# Substitutions in a minibinder against a winged helix-turn-helix regulator

The target was a winged helix-turn-helix transcriptional regulator from Bacilli.

Target sequence: MDSIDEQILKLLTEDSRLTHKEIGKAVHMSGQAVGVRINQMISKGIIEKYTIKQSFDDTQFIRLFLNGPYFKNIKDLSVQFKEIEDVYQTSGQACLIIISHFSNQRLKIFLCELSKYCRFTVEAKLN

Starting binder sequence: SALLDYARRVKRETEAKRKSKNIYVAQMLNIINGTAHEIPPSKRLEDLRDYNFRLLDRVIDSDDEDEIRDLVFQLINASIKFLEEAEQ

Co-folded model of the target and the binder:
């Protein structure tokens, strides 16, 4: 990936609705040449997908401390809750991190079930 | 203990500054979960958990900031008292 590809990524990160022609003006190449570079970045997995940045009323970062063989139980539980945005396995002492958007009542429901499998620390996002 | 230190820190922070309801609920849940995992099962622990969950439910349902803060203090103080006695 060269410096032109990095500039294209920066422009798309700022506004993914830019046309290839508009990007081409900024990086001094044709819209067609920009399109070829973007397709190559998609093919190589450098660009995974186009998405939106959604606003949420509530966000939690939940650190899980596993002291037993309950990883599958936690994964199975987590898929039942649409409020969970992501589950990351981290390099700490078998820590998982959950990013979620629960209301307080739904947070209580989830965490009461999660408590059966592990200890956790909930951090509510400050606005 | 780390849990007792956490509960005492949350108490001091709550005395010094009002927090949003979301922060209170998160901190109450951290204390409840911590006691369940760090203290051996007993009738006294079951009673504390029942008491603390009733307080949490009232906090979740309340829109009164003064009531919420009072309920948070009740949970914190009950939990600190229990943890101090358990460490004797």
């Amino acid at each position: 990936m060269d410096s032109i590809d990095e500039q294209i990524l920066k422009l798309l990160t700022e506004d993914s609705r830019l046309t290839h022609k508009e990007i081409g003006k900024a990086v001094h190449m044709s819209g067609q040449a920009v399109g070829v570079r973007i397709n190559q970045m998609i093919s190589k997995g450098i660009i995974e997908k186009y998405t939106i940045k959604q606003s949420f009323d509530d966000t939690q970062f939940i650190r899980l401390f596993l002291n037993g063989p309950y990883f599958k139980n936690i994964k199975d539980l987590s898929v039942q809750f649409k409020e969970i945005e992501d589950v990351y396995q981290t390099s700490g002492q078998a820590c998982l991190i959950i990013i979620s958007h629960f209301s307080n009542q739904r947070l209580k429901i989830f965490l009461c079930e999660l408590s059966k499998y592990c200890r956790f620390t909930v951090e509510a996002k400050l606005n | 203990s780390a849990l007792l230190d956490y509960a005492r820190r949350v108490k001091r922070e709550t005395e010094a500054k009002r927090k949003s309801k979301n922060i209170y609920v998160a901190q109450m849940l951290n204390i409840i979960n911590g006691t369940a995992h760090e203290i051996p099962p007993s009738k006294r622990l079951e009673d504390l958990r029942d008491y603390n969950f009733r307080l949490l439910d009232r906090v979740i349902d309340s829109d009164d900031e003064d009531e919420i803060r009072d309920l948070v203090f009740q949970l914190i103080n009950a939990s600190i008292k229990f943890l101090e006695e358990a460490e004797q």

All structures and outcomes below were computed, and none was measured in a laboratory.

## N22R, N30M and I60S

The design with N22R, N30M and I60S was predicted to bind far worse than the starting binder, which remained the working design. Originally, binder N22 in helix 2 hydrogen-bonded to target D58 and N104, and binder N30 to the backbone of target V122. Binder I60 in helix 3 lay against target N104, Q105 and K108. The new design could not be placed reliably on the target. Methionine lacks asparagine's hydrogen-bonding amide, which may have mattered, but the three effects could not be separated.

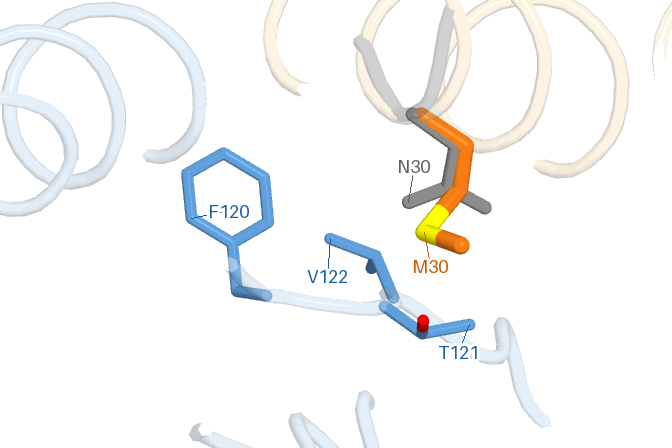
Binder N30M, overlaid on the earlier pose, with the old side chain in gray, the new one in orange and target F120, T121 and V122 in blue. In every panel, a dashed line is a polar contact in that particular model; the text counts only contacts that most of the models share.

## K21M and L29I

With K21M and L29I, the binder's expected engagement with the target was severely impaired. In helix 2, binder L29 had rested on target L107 and L111, whereas binder K21 only grazed target N104. No dependable complex emerged. Isoleucine is hydrophobic like leucine but branches closer to the backbone, so shape may have mattered at position 29, although K21M could also have contributed.

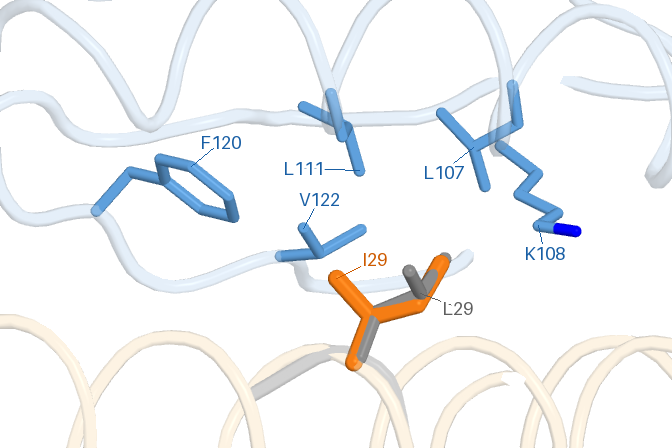
Binder L29I with target L107, K108, L111, F120 and V122.

## N33S and H37Y

Predicted binding of the design with N33S and H37Y was on par with that of the working design, which was retained. In helix 2, binder S33 kept asparagine's packing and backbone hydrogen bond with target F120 but lost its contacts with target S115 and R119. Binder Y37 preserved histidine's hydrogen bonds to the backbone of target S115 and C118 and added packing against S115. Elsewhere, binder R49 gained a hydrogen bond to target S115, and binder D57 gained packing against target K108. These gains may have offset serine's shorter reach.

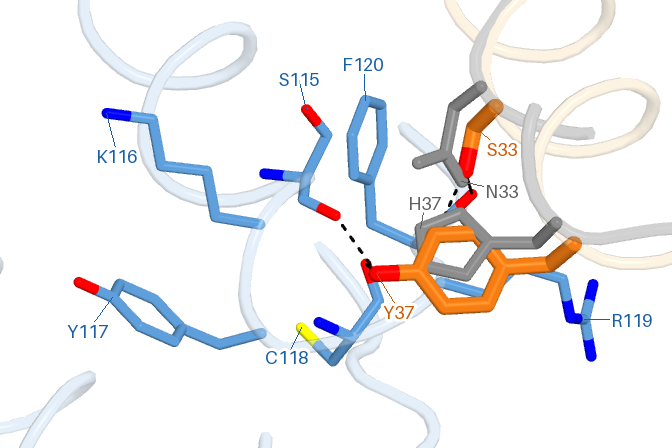
Binder N33S and H37Y with target residues S115 through F120.

## N22H and L29D

The design with N22H and L29D behaved computationally as a badly compromised binder. Its placement was too uncertain to show whether binder H22 could keep asparagine's hydrogen bonds to target D58 and N104. L29D put a short, charged side chain where leucine had covered target L107 and L111. Burying a carboxylate against nonpolar residues is costly and was a plausible cause.

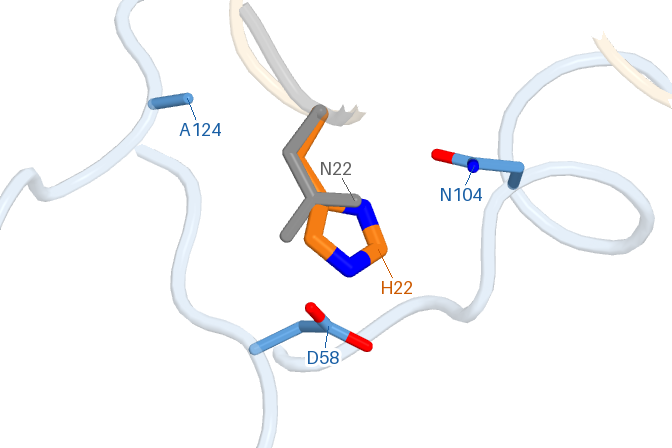
Binder N22H with target D58, N104 and A124.

## N33S and I60T

For N33S with I60T, predicted binding was much lower, and no reliable arrangement was found. Binder N33 had contacted target S115, R119 and F120, and binder I60 had contacted target N104, Q105 and K108. Both side chains became smaller. Because N33S had been tolerated alongside H37Y, either the more polar threonine was harmful or serine had depended on support from tyrosine, or both; the comparison could not settle this.

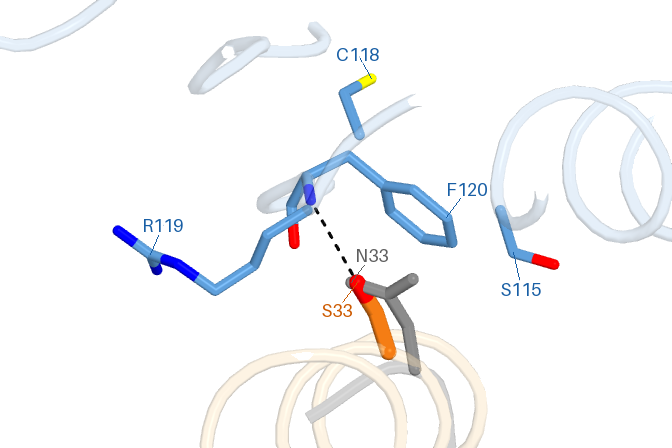
Binder N33S with target S115, C118, R119 and F120.

## G34A and E38D

Swapping in G34A and E38D gave a stronger predicted binder, which became the working design. The contacts did not explain the gain. Binder position 34 had no consistent target contact before or after, and the salt bridge from binder E38 to target R119 gave way to a marginal contact from D38. Alanine favors helices more than glycine does and may have steadied helix 2, but neither substitution was tested alone.

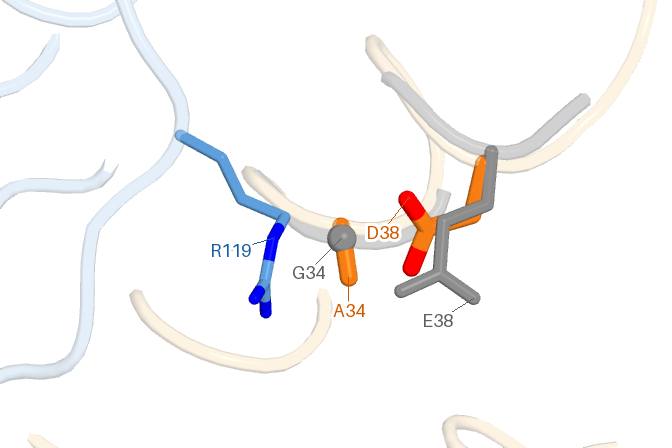
Binder G34A and E38D with target R119.

## V25Y, N30Y and N33Y

The design with V25Y, N30Y and N33Y was modelled as binding far worse than the working design. Binder V25 had lain against target N104, while binder N30 and N33 had hydrogen-bonded to the backbone of target V122 and F120, respectively. The resulting complex was too uncertain to interpret. Three bulky rings on this face of helix 2 may have prevented the close approach those hydrogen bonds required.

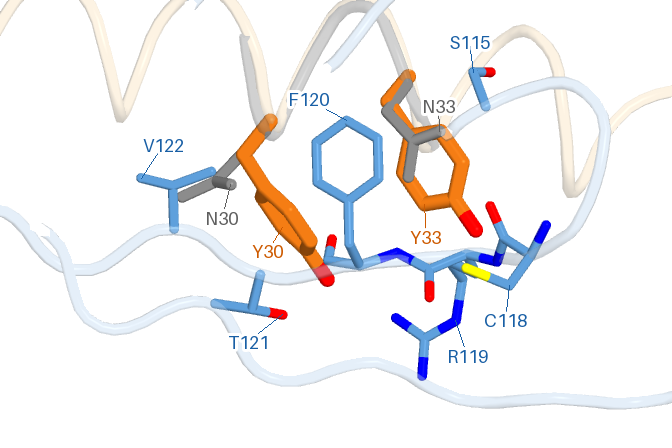
Binder N30Y and N33Y, overlaid on the earlier pose, with target S115 and C118 through V122.

## N22T and A26R

When the binder took on N22T and A26R, its predicted engagement was greatly impaired. Binder N22 had bonded to target D58 and N104, and binder A26 in helix 2 had sat against target V122. No trustworthy new contacts were available. Threonine may have been too short to reach both partners, and arginine may have brought an unfavorable charge to a nonpolar contact.

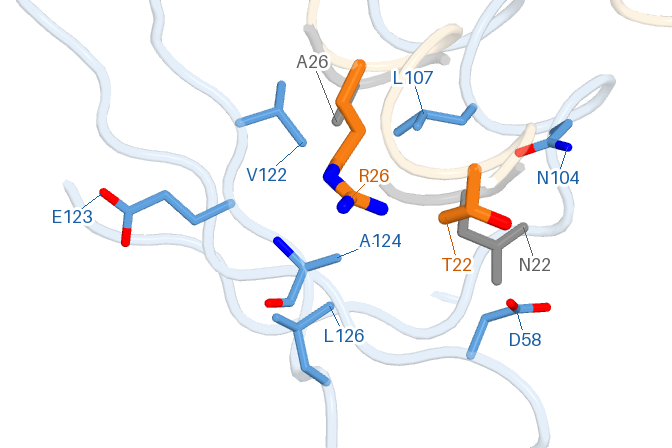
Binder N22T and A26R with target residues including D58, N104, L107 and V122.

## A26M and N52L

Computed binding of the design with A26M and N52L was stronger than that of the working design, and both substitutions were carried forward. Where binder A26 had reached only target V122, M26 extended across target Q60, L107, V122, E123 and A124. Its flexible, nonpolar side chain appeared to fill space between the target's strands and helix. Binder position 52 in helix 3 made no persistent target contact in either form. Methionine thus offered the more direct explanation, although leucine could have helped by stabilizing its helix.

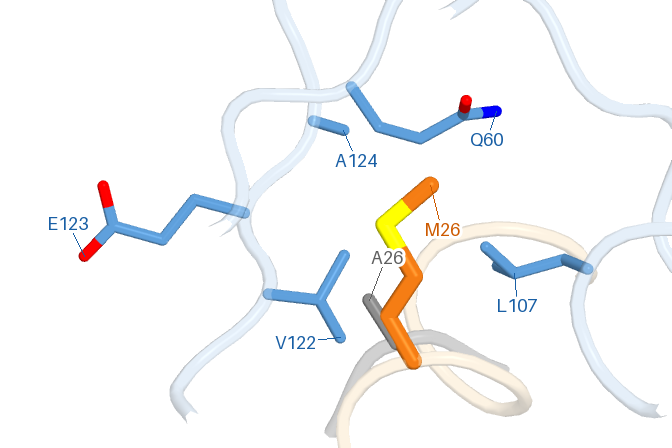
Binder A26M with target Q60, L107, V122, E123 and A124.

## M26A and N33S

The design with M26A and N33S behaved as a weaker binder in the prediction. Restoring alanine at binder position 26 shrank the broad packing patch to target V122 alone. Binder S33 still touched target F120 but lacked asparagine's hydrogen bonds to target S115 and the backbone of C118 and F120. The decline was consistent with a benefit from methionine, although the simultaneous loss of hydrogen bonds left its share unresolved.

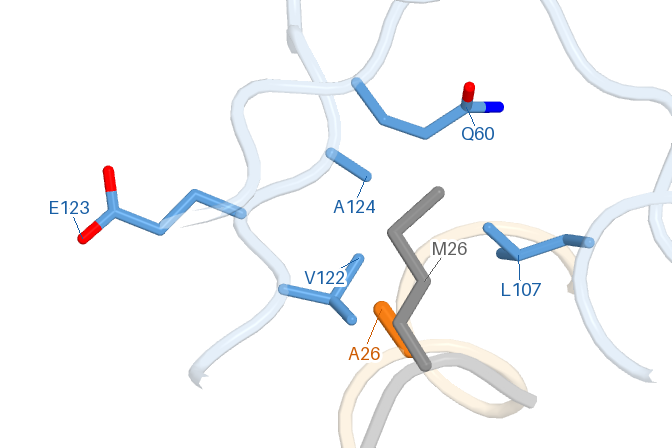
Binder M26A with target Q60, L107, V122, E123 and A124.

## M26E and L29Q

For M26E with L29Q, modelled binding was far lower. Binder M26 had covered the patch around target V122, and binder L29 had fitted against target L107, K108 and L111. The design had no well-defined position on the target. Glutamate and glutamine both favor water or polar partners, so the pair probably undermined the hydrophobic center of the interface.

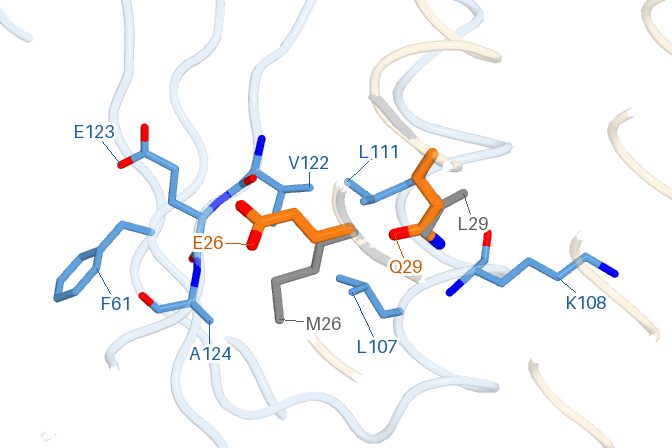
Binder M26E and L29Q, overlaid on the earlier pose, with target residues including L107, L111, V122 and E123.

## F53W and I60V

Introducing F53W and I60V into helix 3 left a weaker predicted binder. Binder W53 contacted target C112, as phenylalanine had, so the larger ring found no additional partner. Binder V60 retained target N104 and Q105 but lost K108, and binder L29 also lost its contact with that lysine. Looser packing around target K108 may have explained the decline, though either substitution could have contributed.

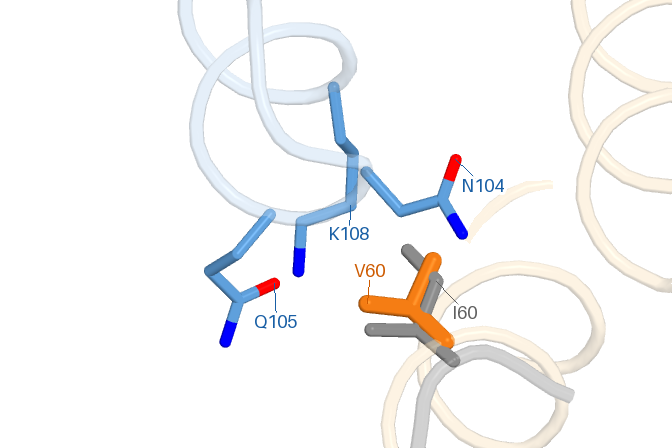
Binder I60V with target N104, Q105 and K108.

## V25R and L29K

The design with V25R and L29K was predicted to bind much worse, and its bound geometry was unresolved. Binder V25 and L29 had presented nonpolar surfaces to the target helix, the former at N104 and the latter at L107, K108 and L111. Long, positively charged replacements may have been difficult to bury there and may have been repelled by target K108.

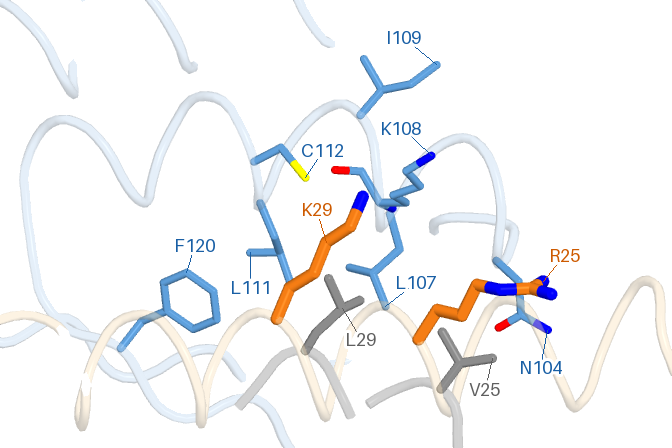
Binder V25R and L29K, overlaid on the earlier pose, with target residues including N104, L107, K108 and L111.

## V25L and L29R

With V25L and L29R, expected engagement with the target was severely impaired, and no credible complex was obtained. Binder position 25, previously against target N104, stayed nonpolar this time, while position 29 again carried a charge where leucine had met target L107 and L111. The similar outcomes with aspartate, glutamine, lysine and arginine suggested that position 29 needed a nonpolar side chain, although each came with another substitution.

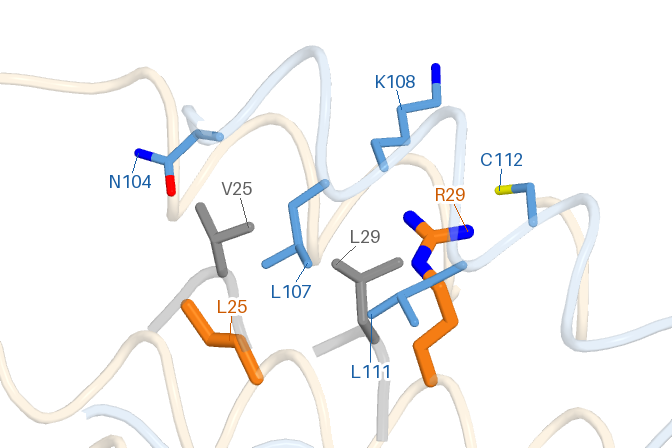
Binder V25L and L29R, overlaid on the earlier pose, with target N104, L107, K108, L111 and C112.

## A7L, A36Q and R49H

Predicted binding of the design with A7L, A36Q and R49H was stronger than that of the working design, and all three were adopted. Binder A36 in helix 2 had only brushed target S115, whereas the longer, polar Q36 formed a hydrogen bond with it. Binder positions 7 in helix 1 and 49 in helix 3 had no stable target contact before or after. The new bond was a plausible source of the gain, but effects of the other substitutions on the binder's fold could not be excluded.

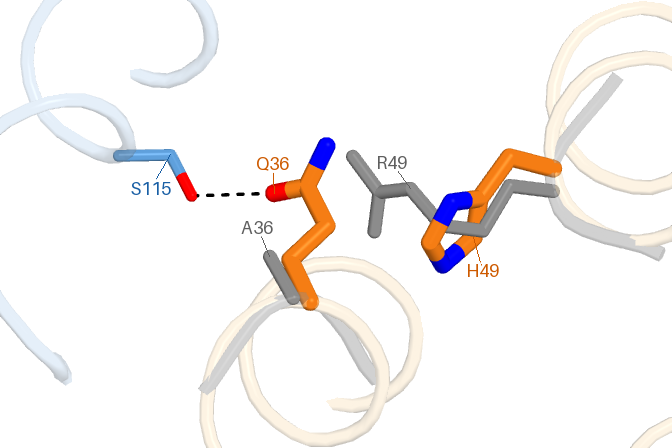
Binder A36Q and R49H with target S115.

## M26L and N30D

The design with M26L and N30D behaved computationally as a much poorer binder. Binder L26 retained contact with target V122, E123 and A124 and exchanged Q60 for L107. Binder D30, like asparagine, touched target T121 and hydrogen-bonded to the backbone of V122. These modest changes did not explain so large a decline. One possibility was the cost of partly burying aspartate's charge against a strand that also carried the acidic target E123.

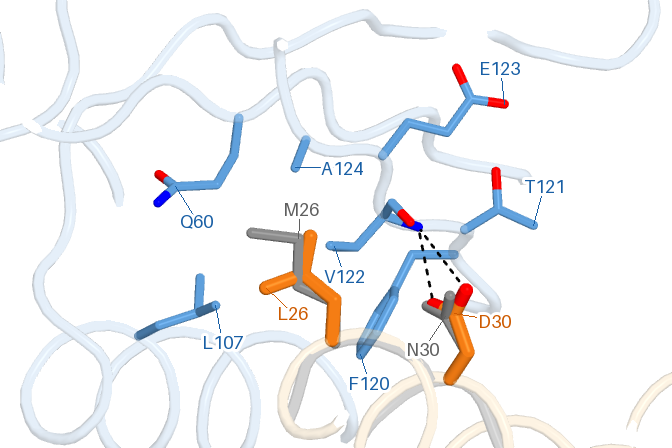
Binder M26L and N30D with target Q60, L107 and F120 through A124.

## K21H, N33T and H37L

For K21H, N33T and H37L together, computed binding was far lower, and the binder could not be positioned with certainty. Binder K21 had been peripheral, but binder N33 and H37 had together hydrogen-bonded to target S115, C118 and F120, largely through the target's backbone. Leucine's side chain cannot form such bonds and threonine has less reach than asparagine, so disruption of this network was a reasonable inference.

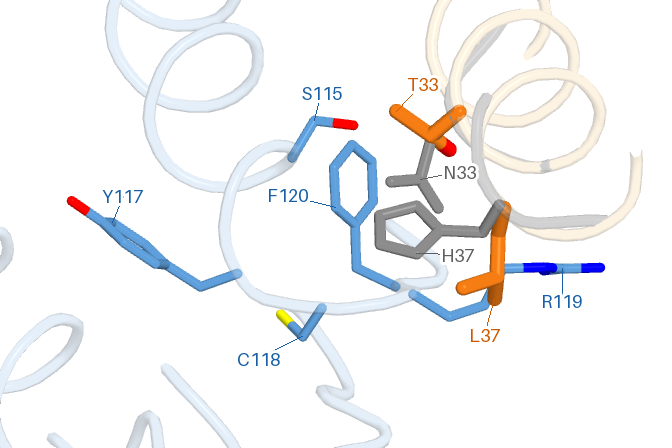
Binder N33T and H37L, overlaid on the earlier pose, with target S115 and Y117 through F120.

## L29V and D57N

Swapping in L29V and D57N produced a weaker predicted binder, and the working design was kept. Binder V29 retained target L111 and gained F120 but no longer reached L107 or K108. In helix 3, the salt bridge from binder D57 to target K108 became a hydrogen bond from the neutral N57. Reduced packing on the target helix and the lost charge pairing may both have contributed.

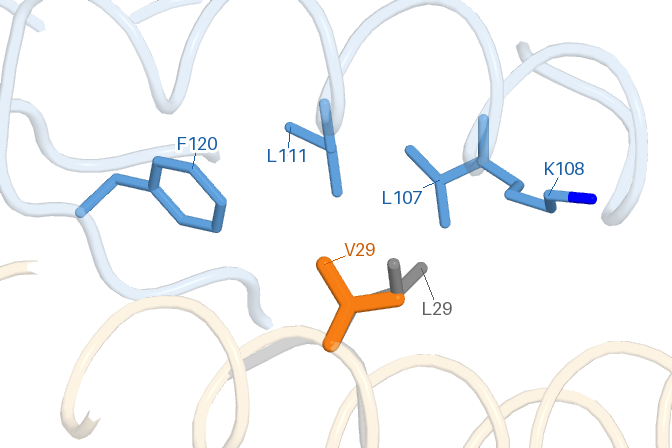
Binder L29V with target L107, K108, L111 and F120.

## The final design and the target's preferences

The best design combined A7L, A26M, G34A, A36Q, E38D, R49H and N52L. It was predicted to bind far better than the starting binder, and its interface was modelled with confidence.

Final binder sequence: SALLDYLRRVKRETEAKRKSKNIYVMQMLNIINATQHDIPPSKRLEDLHDYLFRLLDRVIDSDDEDEIRDLVFQLINASIKFLEEAEQ

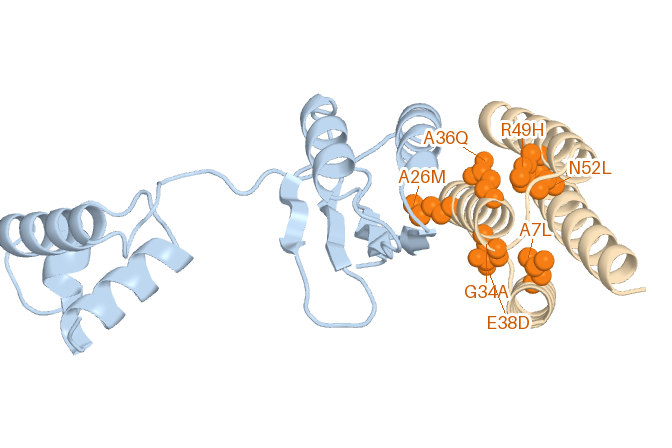
The final complex, with the target in pale blue, the binder in pale orange and side chains that differ from the start as orange spheres.

The predictions favored a nonpolar center on binder helix 2, with a long, flexible M26 against target Q60 and V122 through A124, and L29 against target L107, K108 and L111. Around it they favored neutral hydrogen-bonding side chains: binder N22 for target D58 and N104, binder Q36 for target S115, and binder N30, N33 and H37 for the target backbone between S115 and V122. Serine at 33 was tolerated only when paired with tyrosine at 37. Binder V25, F53, L56 and I60 supplied further nonpolar packing along the target helix. In the final complex, the acidic binder residues D38 and D57 formed salt bridges with target R119 and K108, respectively.

Because substitutions always came in groups, preferences at single positions remained inferences. Within that limit, the predictions argued against replacing binder L29, especially with a polar or charged residue, and against placing charge at 26, exchanging the asparagines at 22 and 30, crowding helix 2 with aromatic rings, or shortening I60.